# Editing a minibinder against a DUF218 domain-containing protein

The starting design was a 79-residue minibinder with two helices joined by a loop, and it had no well-defined placement on its target, a DUF218 domain-containing protein. All structures and effects on binding described here came from computation, not experiment.

Target sequence (possibly a single domain): MIVADGLTDDIHRSDVAVVLGSKVNPNGTPSPRLQARLGRALELYKNGWTPRILVSGGTGVEGVPEGTAMKRWLVSQGVPETAIIVDDQGVDTRATARNTAVLMRAHNLHSAIVVSQYFHISRTKLAFAQEGLTGVGSAHPDYFEARDLYSIAREVPGYVGYLAQR

Starting binder: NLRAIRATLTTTLHRVMGIVMEVGRIVSRRQRRRRGEDTDSDAIDFDNEDDDDEAFPIALPLVLPVLAETRARLRAILA

Here is the predicted structure of the unmutated complex.
């Protein structure tokens, strides 16, 4: 089940933590949802689970690249710029998976932990597997909102849609 | 009675998912309009989590009556 899968972290030592983007405010600051994702990735980095962080996102109507905003936040928390890989072309989950596969190869990285909201983990793992990245770990922030109920319902047809596009 | 309970829950699931999808279409079209994009499509943007912020308040009052009807039907079956 999508919810049970997303709530069960699958953490093991990996080469990179991959943070999927979410809303960035017009002033370039991460939304509360995105801050929670970044905070979880920061925990993985600081606790020695991953030596690198890959941030992937697109650009919203505000014109602020999500990946760049995520990097800026992580640097402000003490992560060296050399530990951060940025993908500003991760416009959707499938694009993030594709771009991550390319970037991991380019940086000689072989294992990853994906970081996103619990309800999104299953579709993210599916997209990664479709790009040849199987056996990826996962982690979710302890961040819950009432709108998560709608997000959970929406992930069902979204997952089926990704399955149908193989 | 188990079959009646199953049928009731299946109907509720279909109605709730129908509401979720219709609200998703409305909100995705509004977001495309705000971006100056094509609004003739009924497509749902499943990767835009900002849509959930707008969609949840619209969907909730539509879903609550469906759940109330489900509760009433299940009470009748179990009586």
């Amino acid at each position: 089940m999508i919810v049970a899968d997303g709530l069960t972290d699958d953490i093991h030592r990996s080469d990179v933590a991959v943070v999927l983007g979410s809303k960035v405010n017009p002033n370039g600051t991460p939304s509360p949802r995105l801050q929670a994702r970044l905070g979880r990735a920061l925990e993985l980095y600081k606790n020695g689970w991953t030596p690198r962080i890959l941030v992937s996102g697109g650009t919203g109507v505000e014109g602020v690249p999500e990946g760049t905003a995520m990097k800026r936040w992580l640097v402000s928390q003490g992560v060296p710029e050399t530990a951060i890989i940025v993908d500003d072309q991760g416009v959707d989950t499938r694009a993030t998976a594709r771009n991550t596969a390319v970037l991991m190869r380019a940086h000689n990285l072989h294992s990853a932990i994906v970081v996103s909201q619990y309800f999104h983990i299953s579709r993210t793992k599916l997209a990664f597997a479709q790009e040849g990245l199987t056996g990826v770990g996962s982690a979710h922030p302890d961040y819950f909102e009432a709108r998560d109920l709608y997000s959970i319902a929406r992930e069902v047809p979204g997952y089926v849609g990704y399955l149908a596009q193989r | 009675n188990l079959r009646a309970i199953r049928a009731t829950l299946t109907t509720t699931l279909h109605r709730v998912m129908g509401i979720v999808m219709e609200v998703g279409r409305i909100v995705s079209r509004r977001q495309r309009r705000r971006r100056g994009e094509d609004t003739d499509s009924d497509a749902i943007d499943f990767d835009n989590e900002d849509d959930d912020d707008e969609a949840f308040p619209i969907a909730l009052p539509l879903v609550l009556p469906v759940l109330a009807e489900t509760r009433a039907r299940l009470r009748a079956i179990l009586a």

## The first helix and the loop

Round 1 made Ala7Ser in the binder's first helix. With the pose unsettled, Ala7 had no assignable partners. Status of Ala7Ser: predicted affinity retained, with the start remaining the working design. The serine found no lasting contact.

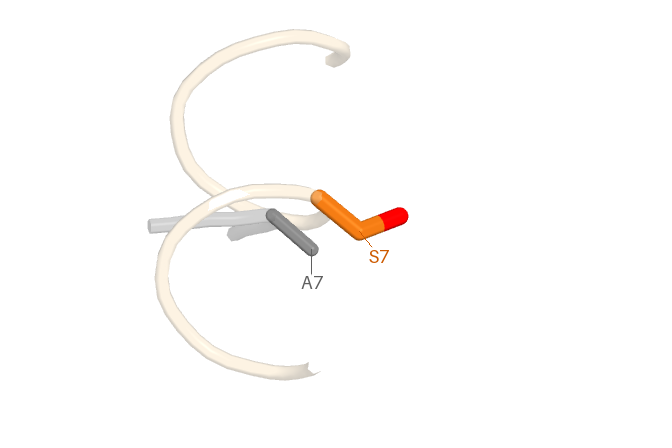
Ala7Ser, with no target residue near enough to draw; close-ups show the old side chain in gray, the new one in orange and target residues in blue. In every panel, a dashed line is a polar contact in that particular model; the text counts only contacts that most of the models share.

Round 2 made Phe46Leu in the loop, where the phenylalanine likewise had no reliable contacts. Flag on Phe46Leu: a predicted affinity gain, and the edit was carried forward. Leu46 rested against target Arg123, Gly158 and Tyr162, while its backbone hydrogen-bonded to Arg123 and Arg154. Leucine probably fitted the surface over the glycine better than a bulky ring did, letting the loop settle.

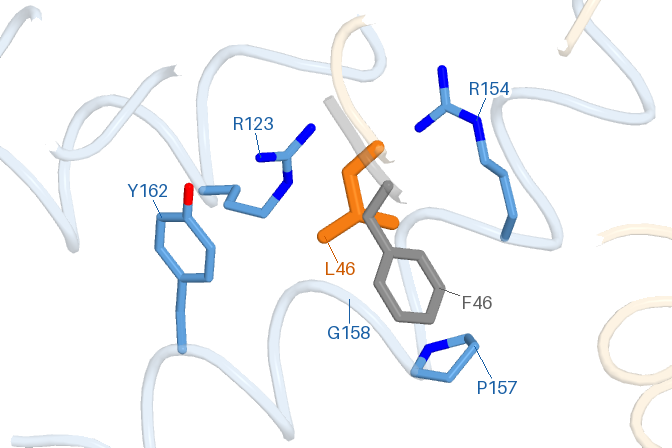
Phe46Leu with target Arg123, Arg154, Pro157, Gly158 and Tyr162.

Round 3 tried Glu22Ile + Ile26Gln, at first-helix positions without stable target contacts. Predicted affinity was similar to the working design's, and neither edit was kept. The new side chains also found no partners. Hydrogen bonds from the backbone of binder Val20 and Gly24 to target Tyr150 disappeared, apparently at little cost.

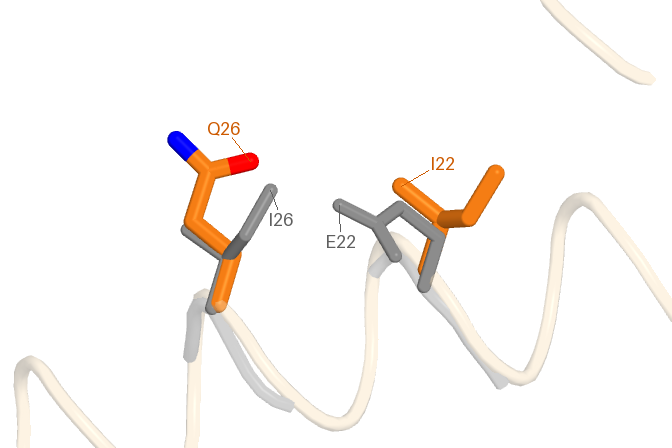
Glu22Ile + Ile26Gln, with no target residue close enough to show.

Round 4 made Val20Met. The valine had nestled against target Tyr150, Ala153 and Arg154, with its backbone bonded to Tyr150. Status of Val20Met: predicted affinity diminished, so valine stayed. Methionine still touched Tyr150 and Ala153 but lost Arg154 and the hydrogen bond, and binder Gly24 and Ala59 lost contact with Tyr150. Since round 3 had tolerated losing the backbone bonds, poorer packing around the longer side chain seemed the likelier cause.

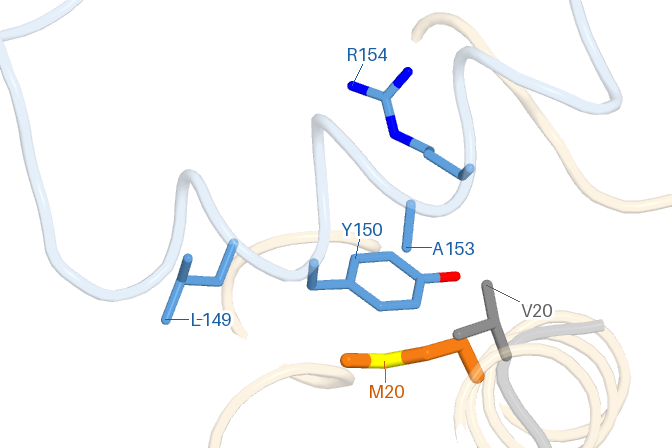
Val20Met with target Leu149, Tyr150, Ala153 and Arg154.

Round 5 made Leu46Ile, altering the loop side chain that lay against target Arg123, Gly158 and Tyr162. Flag on Leu46Ile: a large predicted affinity loss, and the edit was dropped. The binder could no longer be placed reliably. Isoleucine matches leucine in size but branches at the beta carbon, next to the backbone, which may have disturbed the loop's fit.

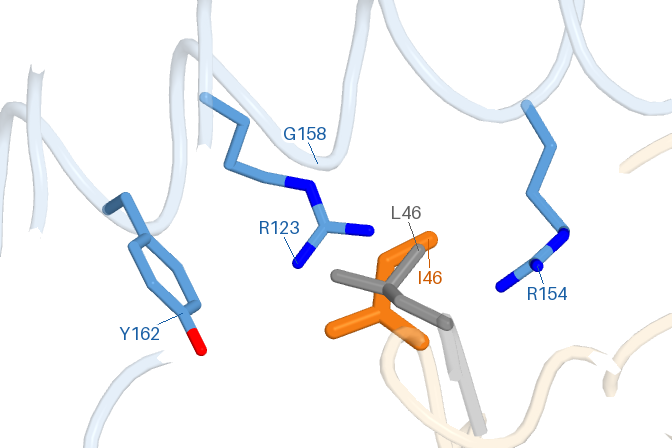
Leu46Ile with target Arg123, Arg154, Gly158 and Tyr162.

Round 6 tried Leu46Val against the same patch. This variant's modelled affinity was far lower, and leucine remained. Again no dependable pose emerged. Valine is also beta-branched, and shorter. Taken with phenylalanine and isoleucine, it suggested that the site needed leucine's shape as well as its hydrophobicity.

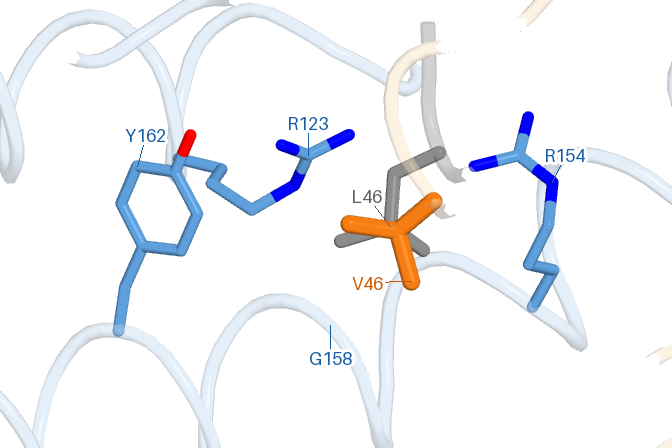
Leu46Val with target Arg123, Arg154, Gly158 and Tyr162.

## The second helix and other positions along the chain

Round 7 combined Asn1Gln + Asp51Leu, at the binder's N-terminus and in its second helix. Neither original residue had held a target contact. Status of the pair: predicted affinity improved, and both edits entered the working design. Gln1 stayed free, while Leu51 met target Tyr150 and binder Asp47 gained packing with target Thr93. Binder Asp52 left Tyr150, and the Leu46 backbone lost its bond to target Arg123. Hydrophobic contact with the tyrosine ring was a plausible benefit, but neither edit was tested alone.

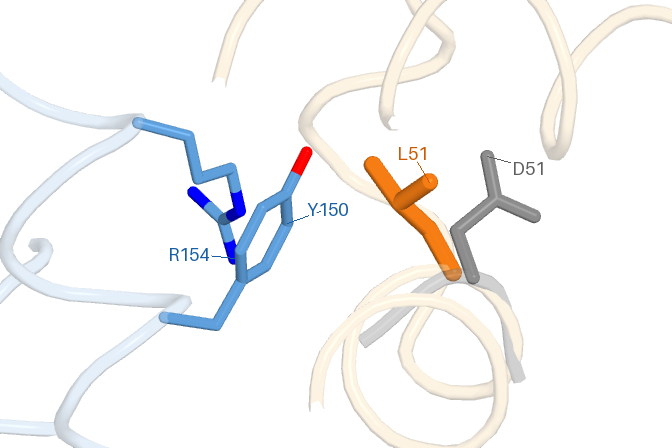
Asp51Leu with target Tyr150 and Arg154.

Round 8 made Glu49Tyr in the second helix. The glutamate had hydrogen-bonded to target Ser22, Ser31 and the Lys23 backbone, lain against Lys23, Arg33 and Arg147, and formed a salt bridge with Arg147. Flag on Glu49Tyr: a large computed affinity loss, so it was discarded. Tyrosine instead met target Phe119 and His120 and hydrogen-bonded to Arg123 and Glu155. Among other shifts, binder Asp52 lost its salt bridge to target Arg33, and binder Phe56 left target Leu149. The new contacts apparently could not replace a carboxylate in a polar, positively charged site.

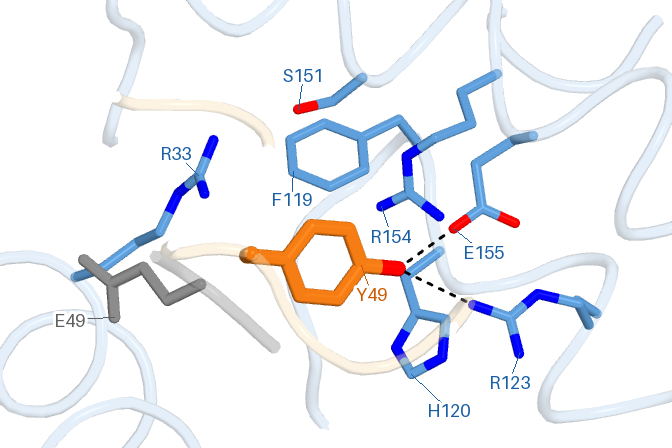
Glu49Tyr with target residues including Arg33, Phe119, His120, Arg123 and Glu155.

Round 9 tested Ile26Gln alone, replacing an isoleucine with no regular target partner. Predicted affinity was similar, and the working design stood. Glutamine did not engage the target either, consistent with a position outside the interface.

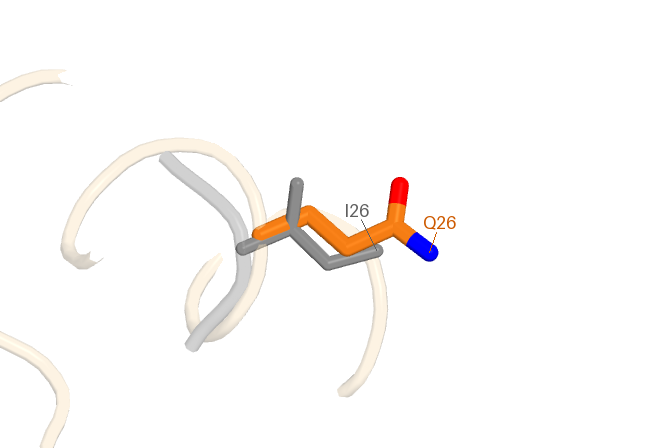
Ile26Gln, with no target residue within drawing range.

Round 10 made Pro61Glu in the second helix, where proline had no persistent target contact. Status of Pro61Glu: predicted affinity improved, and the edit was adopted. Glutamate made no such contact either, so contacts did not explain the gain. Removing proline might have steadied the helix, or the added negative charge might have suited the basic target surface.

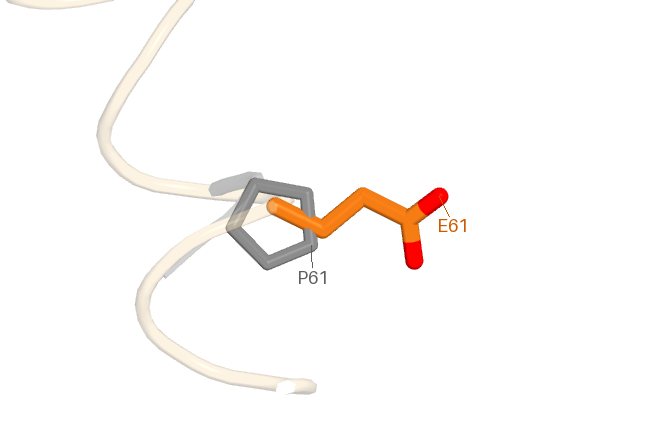
Pro61Glu, with no target residue near enough to draw.

Round 11 repeated Ala7Ser on the updated working design, in which Ala7 had no steady partner. Flag on Ala7Ser: essentially no predicted change in affinity, and alanine was kept. The added hydroxyl again had nothing to hold on the target.

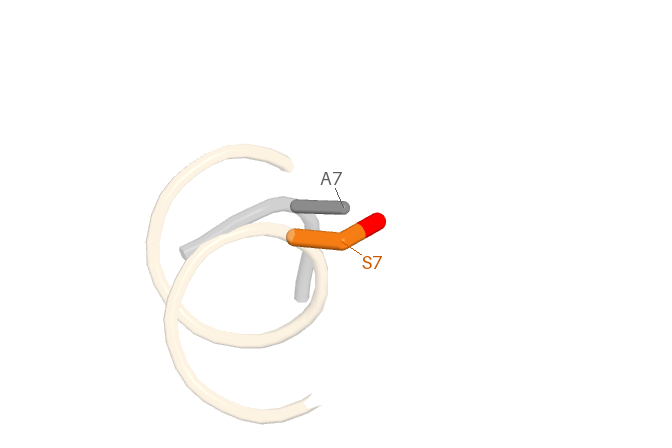
Ala7Ser, with no target residue close enough to show.

## The aspartates in and beyond the loop

Round 12 made Asp47Thr. This loop aspartate had sat against target Asp92 and Thr93, hydrogen-bonded to His120 and to the Thr93 side chain and backbone, and formed a salt bridge with Arg123. The variant's computed affinity was far lower, and it was set aside. Threonine kept only the packing with Thr93. Binder Leu51 also left target Tyr150, although binder Leu46 and Asp52 picked up contacts. A neutral hydroxyl probably could not sustain the carboxylate's network.

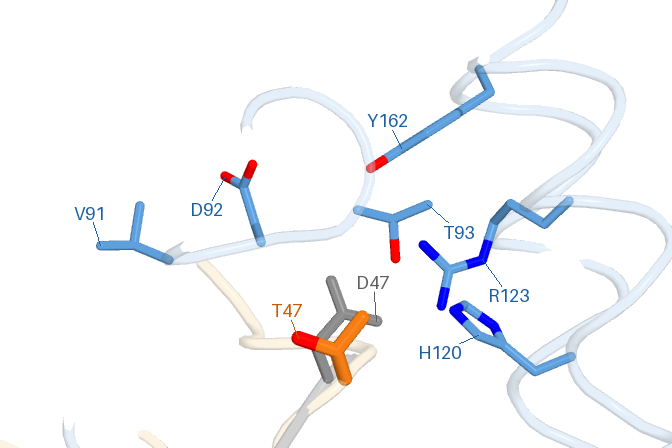
Asp47Thr with target residues including Asp92, Thr93, His120 and Arg123.

Round 13 tried Asp50Arg + Asp52Pro. Asp50 had formed a salt bridge with target Lys23, while Asp52 had bridged to target Arg33 and Arg154 and hydrogen-bonded to Ser151. Status of the pair: predicted affinity sharply diminished, so both aspartates stayed. The binder lost its defined pose. Charge reversal beside a lysine, lost salt bridges and a proline in the helix were all possible causes, and this round could not separate them.

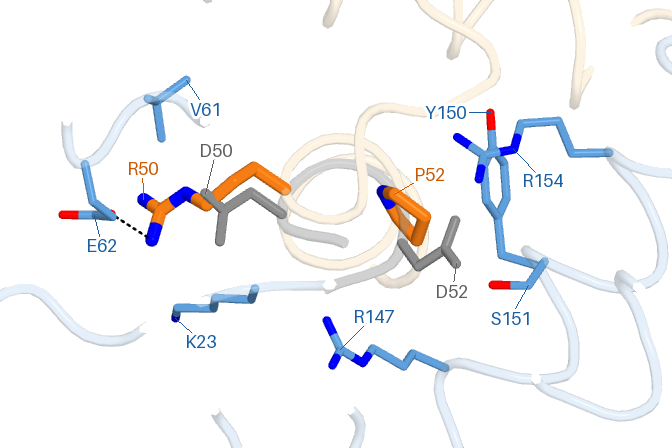
Asp50Arg + Asp52Pro with target residues including Lys23, Ser151 and Arg154.

## Along the target helix bearing Tyr150

Round 14 combined Val20Ile + Leu46Phe. Val20 had touched target Tyr150, Ala153 and Arg154, and Leu46 had touched target Arg123 and Gly158, with a backbone bond to Arg154. Flag on the pair: a predicted affinity loss, and neither edit advanced. Ile20 preserved valine's contacts. Phe46 kept Gly158 and the backbone bond but leaned on Arg154 in place of Arg123. Round 2 made phenylalanine the likelier cause, though a cost from isoleucine could not be excluded.

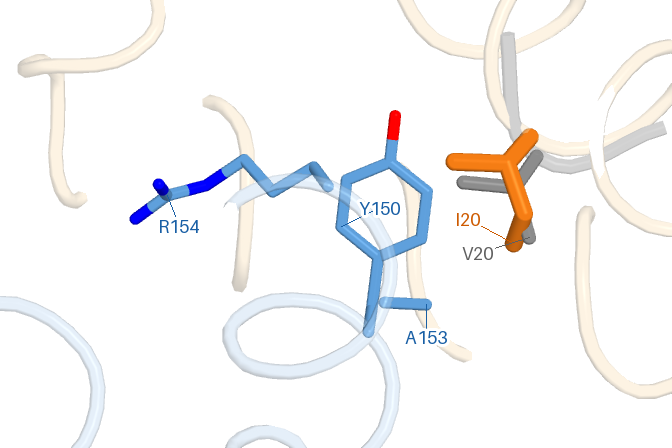
Val20Ile with target Tyr150, Ala153 and Arg154.

Round 15 tried Leu46Arg + Ala59Ile, replacing the leucine on target Arg123 and Gly158 and the alanine on target Tyr150. Modelled affinity was far lower, and the working design was unchanged. No reliable placement remained. Arg46 may have been repelled by the target's arginines, or Ile59 may have crowded the tyrosine, but neither effect was isolated.

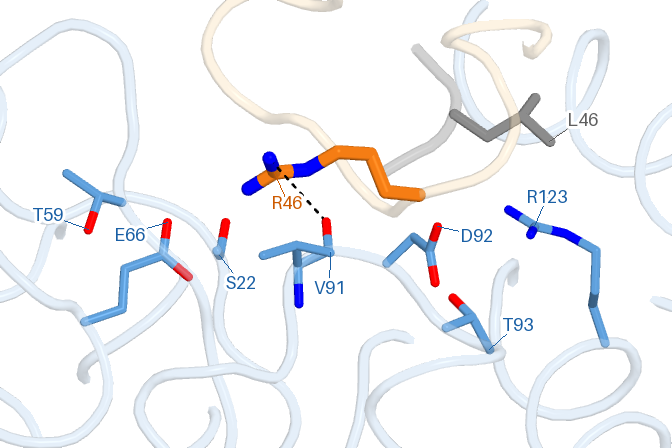
Leu46Arg with target residues including Ser22, Asp92, Thr93 and Arg123.

Round 16 made Val20Asp, where valine had rested on target Tyr150, Ala153 and Arg154. Status of Val20Asp: predicted affinity greatly diminished, and valine was retained. The pose became uncertain, plausibly because burying a charge against the tyrosine ring and alanine was costly, even with an arginine nearby.

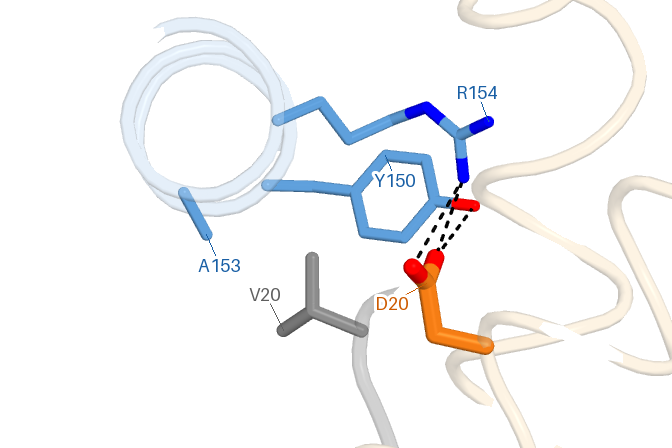
Val20Asp with target Tyr150, Ala153 and Arg154.

## The whole interface

The best design carried Asn1Gln + Phe46Leu + Asp51Leu + Pro61Glu. Its interface was modelled with confidence, and its predicted binding was far better than the start's.

Final binder: QLRAIRATLTTTLHRVMGIVMEVGRIVSRRQRRRRGEDTDSDAIDLDNEDLDDEAFPIALELVLPVLAETRARLRAILA

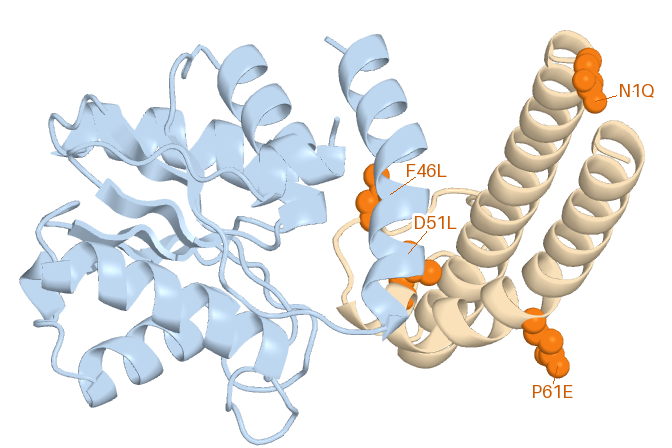
The final complex, with the target in pale blue, the binder in pale orange and side chains that differ from the start as orange spheres.

The predictions favored a binder with acidic side chains facing the target's basic and polar groups. Binder Asp47 served target Thr93, His120 and Arg123, and binder Glu49 served target Ser22, Ser31 and Arg147. Binder Asp50 and Asp52, tested only together, complemented target Lys23, Arg33 and Arg154.

They also favored closely fitted nonpolar residues: leucine at binder position 46, over target Gly158, and a compact valine at position 20. Binder Leu51, Ala55, Phe56 and Ala59 surrounded target Tyr150, and binder Met17 and Met21 covered target Pro157, though their individual contributions were untested. Away from the contacts, glutamate was preferred to proline at binder position 61, while the edits at 7, 22 and 26 mattered little.

The changes to avoid, by these predictions, were removing the interface carboxylates, putting a long or charged side chain at binder position 20, and replacing Leu46 with a beta-branched, aromatic or possibly basic residue.